The starting design is a 64-residue helical minibinder directed at a replicative helicase inhibitor G39P N-terminal domain-containing protein from Pseudomonadota.

Target sequence: MTPGQKISNSDRKSFIKAIDDLFLKLELSYHYQFYKVFGTDHRLTEAKKLWAESLKKYPTESINAAVETVIQSNDYLPTLTEILKACSGSMGEINIPSPQEAFIEAQKSSAPRQEFSWTHPIIYWTGKEIGWDLINSPNNTNTFQAFSKTYMRLAKEIRAGKKFDLAPTETSDAIEPIDVELLERLRKKHGL

Starting sequence: SEEELEELYEERMQEALERYYRALREGAPDEVVDRLYSIYANAFLAYLFPGSGVAAEIAREAAQ

Here is the predicted structure of the unmutated complex.
């Protein structure tokens, strides 16, 4: 870590806004779950400080992309760890099997593919896009090349913050915010 | 000390945030709300980056 790292005035304002936008998006998306975990006022402020300490090393763009991806794929309020993993993927480093390992896994899978124990969901989605019949065809060097290209494209989408999931869970409840007027004004102020 | 500055900016951040929320609840003019948000955001930044020169930059900007 570079001591005395400089942050432009524009970047500083963007980071704080990204943190506040993140918590507002979670509040608007997860309702009761958000209030149960973070509460209001002082607990929320302490949570913002904690999350900001971990997120300050990522570009604002990575944070925004990670939040959008996680919200689109998670039925439950995400943990800080889930957000950090999505941010790391947005910075171009992800921990997924090699294309060769993924292709072998796809070849070993059987119907119904949604029930197979995938190492990572993008292996399933890659195989679905290529075609399971082609993946299992004998002498399939061209199929491996196509699979690898699609797999790396989906990996790029993970690096941009997109999350892939096979089985969503249903536990969303509509719970009114404790201070509806404040929440509405925060939503307007931040363009959400 | 660095710890003393961090505690100062943490306290300023909390105070600024409370003022910002109060202004929103009371329907204060946009200019007032924007200024309060900037004060909060700057205090938050000084808290997050102690010893980096951010606090000095904020102080110079506030003098304007």
């Amino acid at each position: 870590m570079t001591p005395g790292q400089k942050i432009s005035n524009s970047d500083r304002k963007s980071f704080i806004k990204a943190i506040d936008d993140l918590f507002l998006k979670l509040e608007l998306s997860y309702h009761y779950q958000f209030y149960k975990v973070f509460g209001t006022d002082h607990r929320l402020t302490e949570a913002k400080k904690l999350w900001a300490e971990s997120l300050k090393k990522y570009p604002t763009e990575s944070i925004n992309a990670a939040v959008e991806t996680v919200i689109q794929s998670n039925d439950y309020l995400p943990t800080l760890t889930e957000i950090l993993k999505a941010c790391s993927g947005s910075m171009g480093e992800i921990n997924i099997p090699s294309p060769q390992e993924a292709f072998i896994e796809a070849q070993k899978s059987s119907a119904p593919r949604q029930e197979f124990s995938w190492t990572h969901p993008i292996i399933y989605w890659t195989g679905k896009e290529i075609g399971w019949d082609l993946i299992n065809s004998p002498n399939n060097t061209n199929t491996f090349q196509a699979f690898s290209k699609t797999y790396m494209r989906l990996a790029k989408e993970i690096r941009a913050g997109k999350k892939f999931d096979l089985a969503p869970t249903e536990t969303s409840d509509a719970i009114e915010p404790i201070d509806v007027e404040l929440l509405e004004r925060l939503r307007k102020k931040h363009g959400l | 000390s660095e710890e003393e500055l961090e505690e100062l900016y943490e306290e300023r951040m909390q105070e600024a945030l409370e003022r910002y929320y109060r202004a929103l609840r009371e329907g204060a003019p946009d200019e007032v709300v924007d200024r309060l948000y900037s004060i909060y955001a700057n205090a938050f930044l000084a808290y997050l980056f102690p010893g980096s020169g951010v606090a000095a930059e904020i102080a110079r900007e506030a003098a304007q």

The binder's second helix supplies most of the interface. Its F44, L45 and L48 cover a largely nonpolar target patch around F15, I16 and A52, while its Y37 and Y40 hydrogen-bond to target D20. The first helix reaches target K49, and the third forms salt bridges with target R12. All structures and effects here are computed from a model of the interface, not measured. Each mutant is made from the best design so far, the incumbent, and compared with it.

## Mutant 1: L45E/G53E

Binder L45 rests against target R12 and I16, while binder G53, in the third helix, has no lasting contact. In the prediction, L45E/G53E seems favorable to binding, and it becomes the incumbent.

E45 keeps both neighbors and adds salt bridges to target R12 and K13, and the pose shifts. E53 finds no steady partner. Charge pairing at position 45 is the likely benefit, although neither replacement is tested alone.

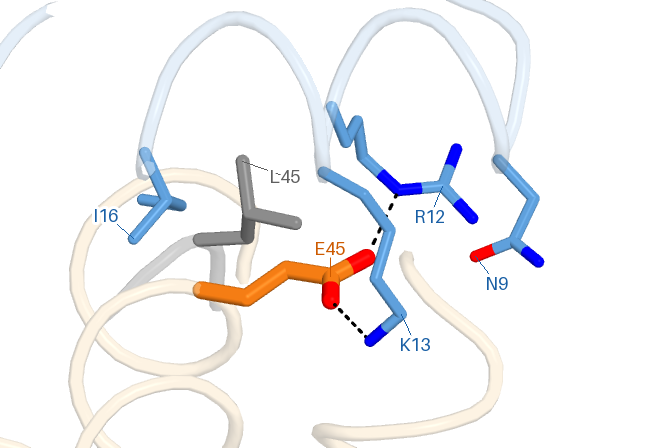
L45E beside target R12, K13 and I16, with the old side chain gray, the new one orange and target residues blue. Dashes in these pictures mark polar contacts in a single prediction; the description keeps to bonds found in a majority of the models.

## Mutant 2: R25Q/Y40P

Binder R25, in the first helix, pairs with target D41, and binder Y40 hydrogen-bonds to target D20 and K48. Predicted binding of R25Q/Y40P is far weaker than the incumbent's.

The model cannot place this binder reliably. Proline removes the tyrosine's hydrogen bonds and probably distorts the helix, but the lost arginine may also matter.

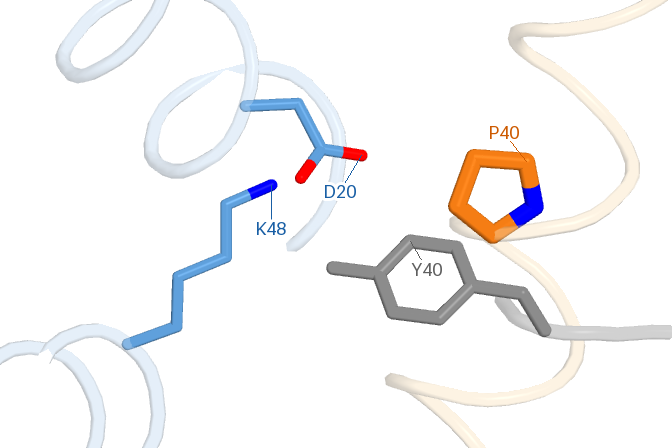
Y40P beside target D20 and K48.

## Mutant 3: L48Y

Binder L48 lies against target F15, A52 and E53, with a backbone hydrogen bond to K56. The L48Y mutant is computed to be much the weaker binder and is set aside.

No trustworthy pose emerges. A plausible reading is that this site has too little room for a tyrosine ring.

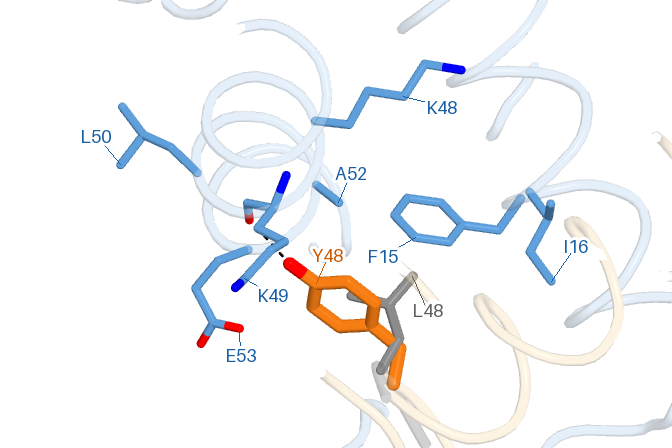
L48Y among target F15, I16, A52 and E53.

## Mutant 4: F44L

Binder F44 nestles among target I16, I19, K48 and A52. Under F44L, predicted affinity moves downward, so phenylalanine stays.

The mutant's placement is uncertain. Leucine is also nonpolar, but it may cover this patch less fully than a broad ring.

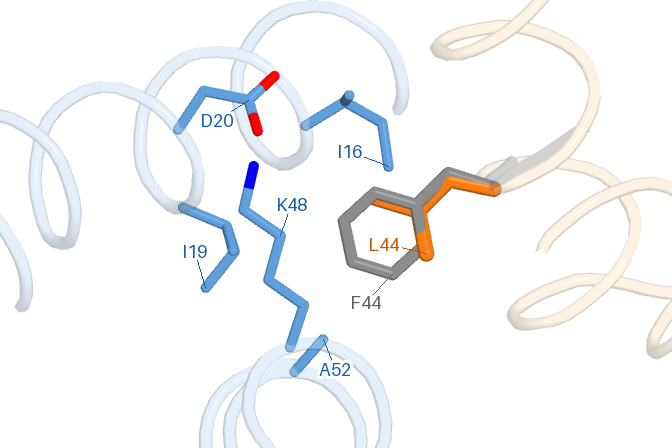
F44L among target I16, I19, K48 and A52.

## Mutant 5: Y21R

Binder Y21, in the first helix, leans on target L44. Placed in the incumbent, Y21R appears favorable to modelled binding and is carried forward.

R21 still touches target L44 and adds salt bridges to E27 and D41. Arginine probably suits this spot because its hydrocarbon stem serves the leucine while its charged tip reaches the acids.

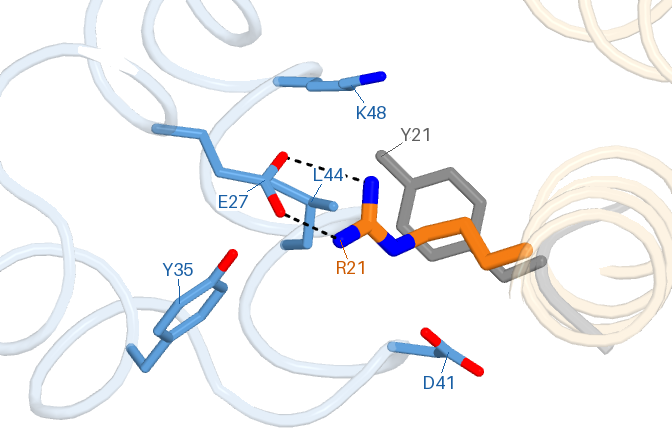
Y21R near target E27, D41 and L44.

## Mutant 6: M13Y

Binder M13, also in the first helix, contacts target T45 and K49. The M13Y mutant's computed binding is far weaker than the incumbent's.

Y13 keeps those neighbors and hydrogen-bonds to the backbone of target T45. However, binder Q14 loses its contact with target H42 and its hydrogen bond to T45, and binder L17 leaves target L44. The rigid ring may gain its bond at its neighbors' expense.

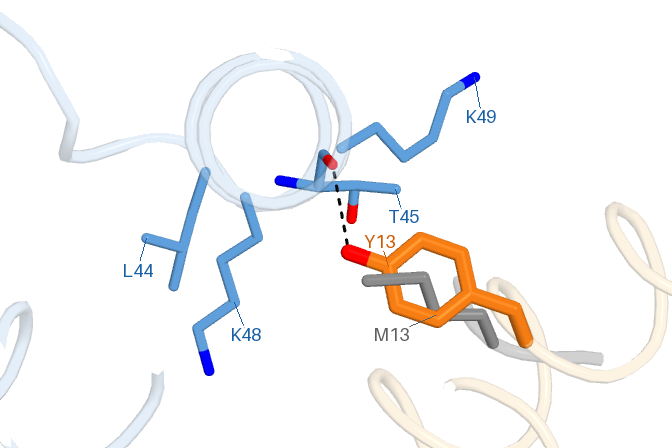
M13Y near target L44, T45 and K49.

## Mutant 7: M13F/L17Q

Binder M13 meets target T45 and K49, and one turn along, binder L17 meets target L44 and T45. M13F/L17Q is predicted to be the weaker binder by a wide margin.

F13 adds contact with target K48, and Q17 hydrogen-bonds to target T45 and K48. Yet binder Q14 loses the same interactions as under M13Y. A ring at position 13 is again a suspect, though L17Q may share the blame.

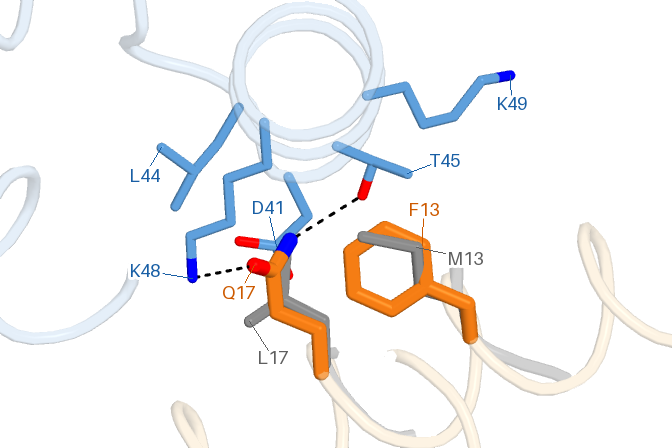
M13F/L17Q facing target L44, T45, K48 and K49.

## Mutant 8: Q14Y

Binder Q14 touches target H42 and T45, hydrogen-bonding to the latter. Under Q14Y, expected affinity hardly moves, and the incumbent stands.

Y14 keeps both neighbors and hydrogen-bonds instead to target E46 and K49, while binder R21 loses its salt bridge to target D41. Gains and losses may cancel.

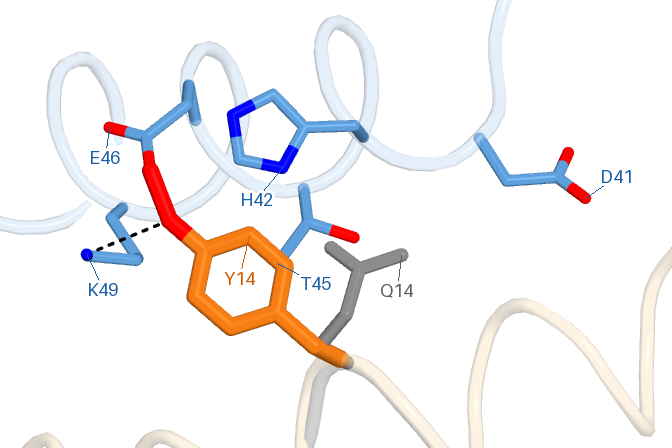
Q14Y near target H42, T45, E46 and K49.

## Mutant 9: R21N/L48R

Binder R21 pairs with target E27 and D41 and touches L44, while binder L48 covers target F15, A52 and E53. R21N/L48R seems highly unfavorable to binding in the model.

No dependable arrangement is found. Asparagine cannot form salt bridges, and arginine brings length and charge to a mostly nonpolar site. Either could account for the loss.

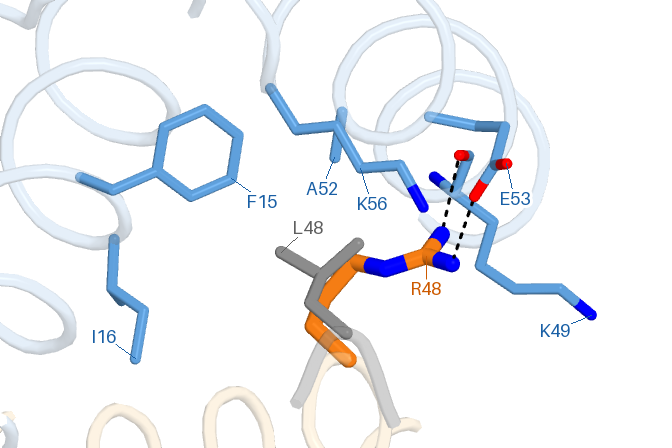
L48R among target F15, A52, E53 and K56.

## Mutant 10: Y37F

Binder Y37 lies against target D20 and hydrogen-bonds to it. Binding of the Y37F mutant is predicted to be far weaker than the incumbent's.

F37 still touches target D20 but lacks the hydroxyl for that bond, and binder Y40 no longer presses against the same aspartate. These small changes may contribute, but do not clearly explain so large a drop.

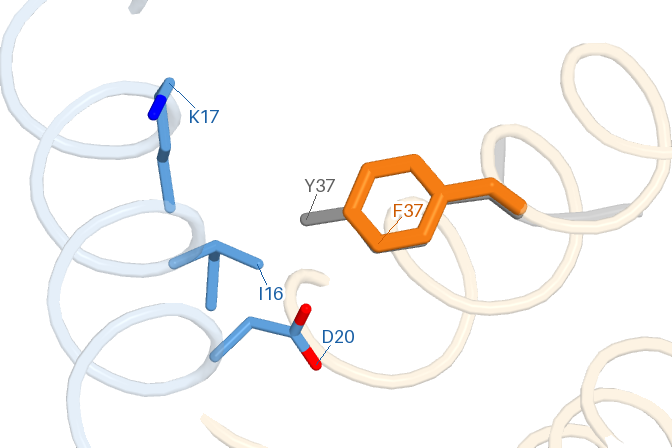
Y37F beside target I16, K17 and D20.

## Mutant 11: Q14M

Binder Q14 sits against target H42 and T45, with a hydrogen bond to T45. The Q14M mutant is modelled as neither stronger nor weaker, so glutamine remains.

M14 preserves both contacts without the hydrogen bond, which suggests that this bond is dispensable.

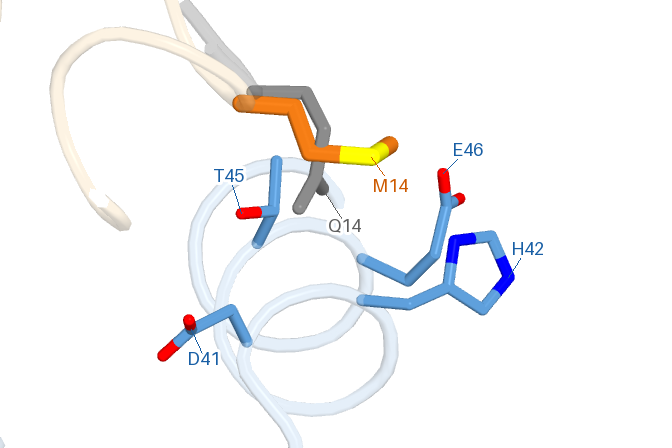
Q14M near target H42 and T45.

## Mutant 12: Y37D

Binder Y37 offers its ring and hydroxyl to target D20. Under Y37D, computed affinity falls sharply.

D37 makes no persistent contact, and elsewhere binder Q14 and E45 part from target H42 and I16, respectively. Aspartate is probably too short to replace the ring, and its charge may repel target D20.

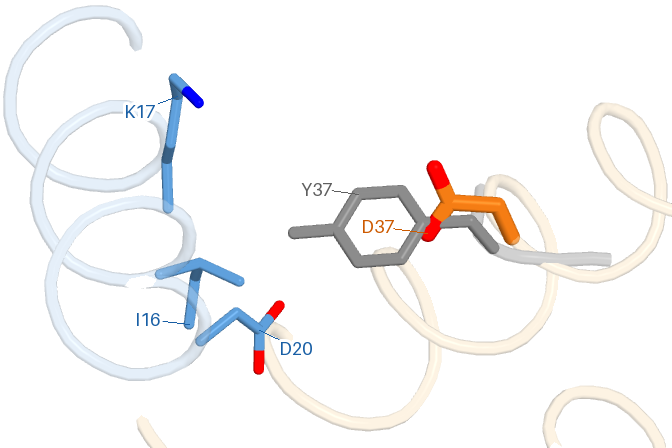
Y37D beside target I16, K17 and D20.

## Mutant 13: E10K/E18S

In the first helix, binder E10 forms a salt bridge with target K49, and binder E18 abuts target D41. E10K/E18S appears favorable to predicted binding and becomes the incumbent.

K10 forms a salt bridge with target E46, S18 hydrogen-bonds to target D41, and binder E6 takes over the pairing with target K49. Each replacement removes an acid from near a target acid, plausibly easing repulsion, but their shares cannot be separated.

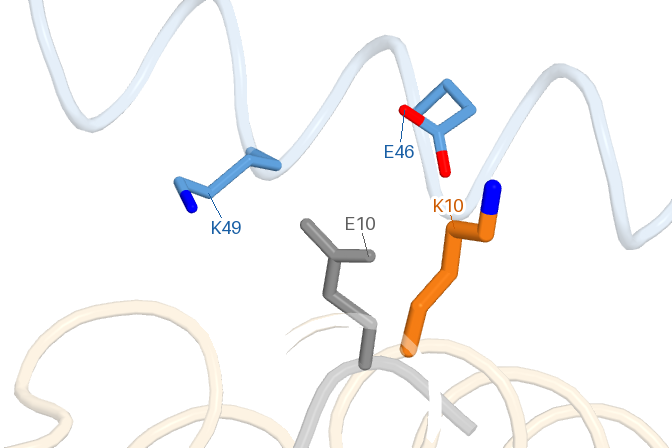
E10K near target E46 and K49.

## Mutant 14: L17I/A41Y

Binder L17 contacts target L44, while binder A41, in the second helix, only grazes target I16. Modelled binding of L17I/A41Y is much weaker than the incumbent's.

I17 reaches target D41, L44 and K48, and Y41 meets target K13 and I16. Meanwhile, binder F44 loses target A52, and binder E45 loses its salt bridge to target K13. The tyrosine may crowd the interface, although the isoleucine could also be responsible.

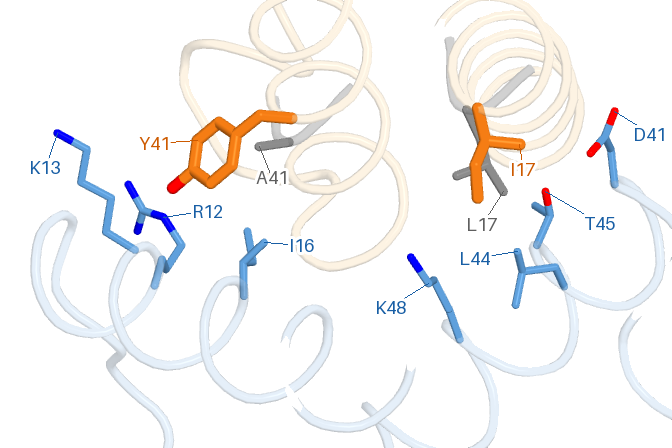
L17I/A41Y facing target K13, I16, D41, L44 and K48.

## Mutant 15: Y37F

In the incumbent, which now carries E10K/E18S, Y37 still touches and hydrogen-bonds to target D20. Built on this background, Y37F is predicted to bind about equally well, and tyrosine is retained.

F37 stays against target D20, while binder L48 loses its backbone hydrogen bond to target K56. The contacts do not explain the contrast with mutant 10. The hydroxyl's value may depend on the rest of the sequence.

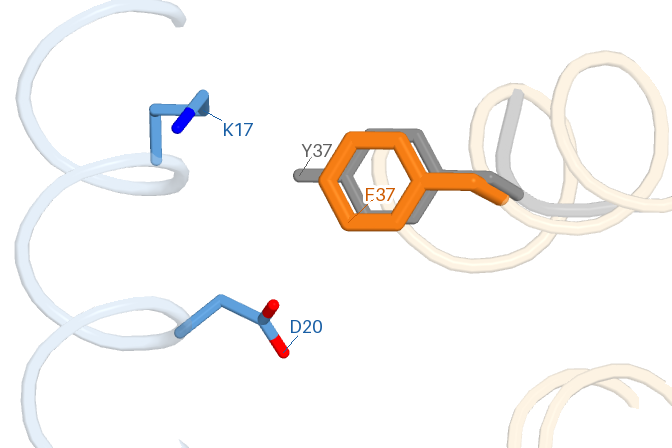
Y37F beside target K17 and D20.

## Mutant 16: L48V

Binder L48 now contacts target F15, K49, A52, E53 and K56, with a backbone hydrogen bond to K56. Under L48V, predicted affinity moves upward, and the replacement is kept.

V48 sits on target I16 and A52 and preserves the backbone bond, while binder F49, in the following loop, gains contact with target I16. A compact side chain may let this region settle better, consistent with the poor showing of the tyrosine and arginine mutants.

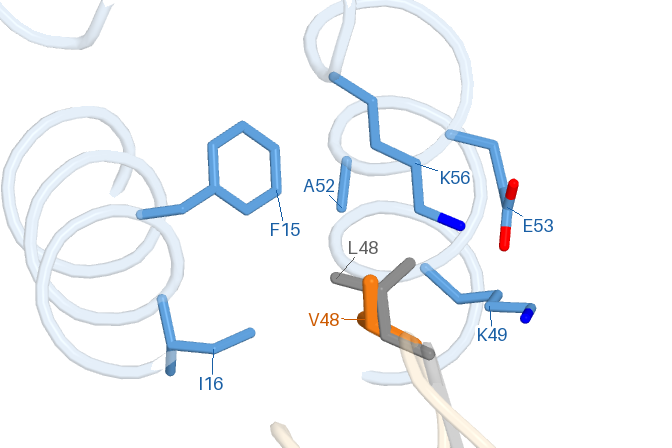
L48V among target F15, I16, A52 and K56.

## What the target wants

The best design overall carries E10K/E18S/Y21R/L45E/L48V/G53E. It is predicted to bind far better than the start, with a confidently modelled interface.

Final sequence: SEEELEELYKERMQEALSRYRRALREGAPDEVVDRLYSIYANAFEAYVFPGSEVAAEIAREAAQ

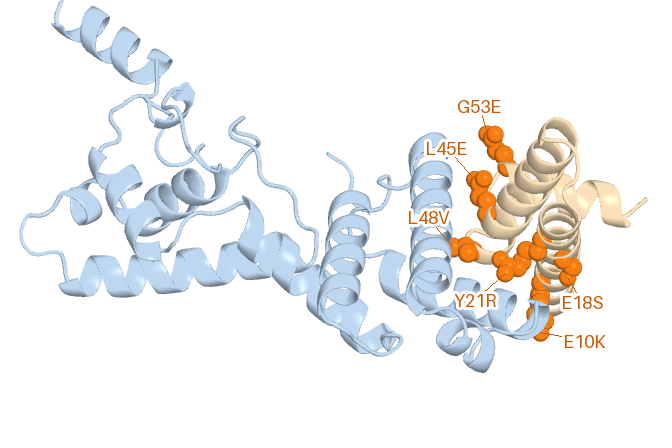
The final complex, with the target pale blue, the binder pale orange and side chains that differ from the start as orange spheres.

The predictions favor a nonpolar center over target F15, I16, I19 and A52, supplied by an aromatic ring at binder position 44, a compact side chain at 48 and the loop's F49. Beside it, binder Y40 hydrogen-bonds to target D20 and K48. Tyrosine is the safest choice at position 37, although it is not among the final model's contacts.

Around this center, they favor complementary polar groups: an acid at binder position 45 for target R12 and K13, arginine at 21 for target E27, and lysine at 10 with serine at 18 for target E46 and D41. Position 14 tolerates glutamine, tyrosine or methionine.

They disfavor tyrosine at binder positions 13 and 48, leucine at 44 and aspartate at 37. Proline at 40, bulk at 41, phenylalanine at 13, arginine at 48 and replacements of L17 also look risky, though each appears only in a double mutant. Added contacts tend not to help in these models when they displace those of neighboring residues.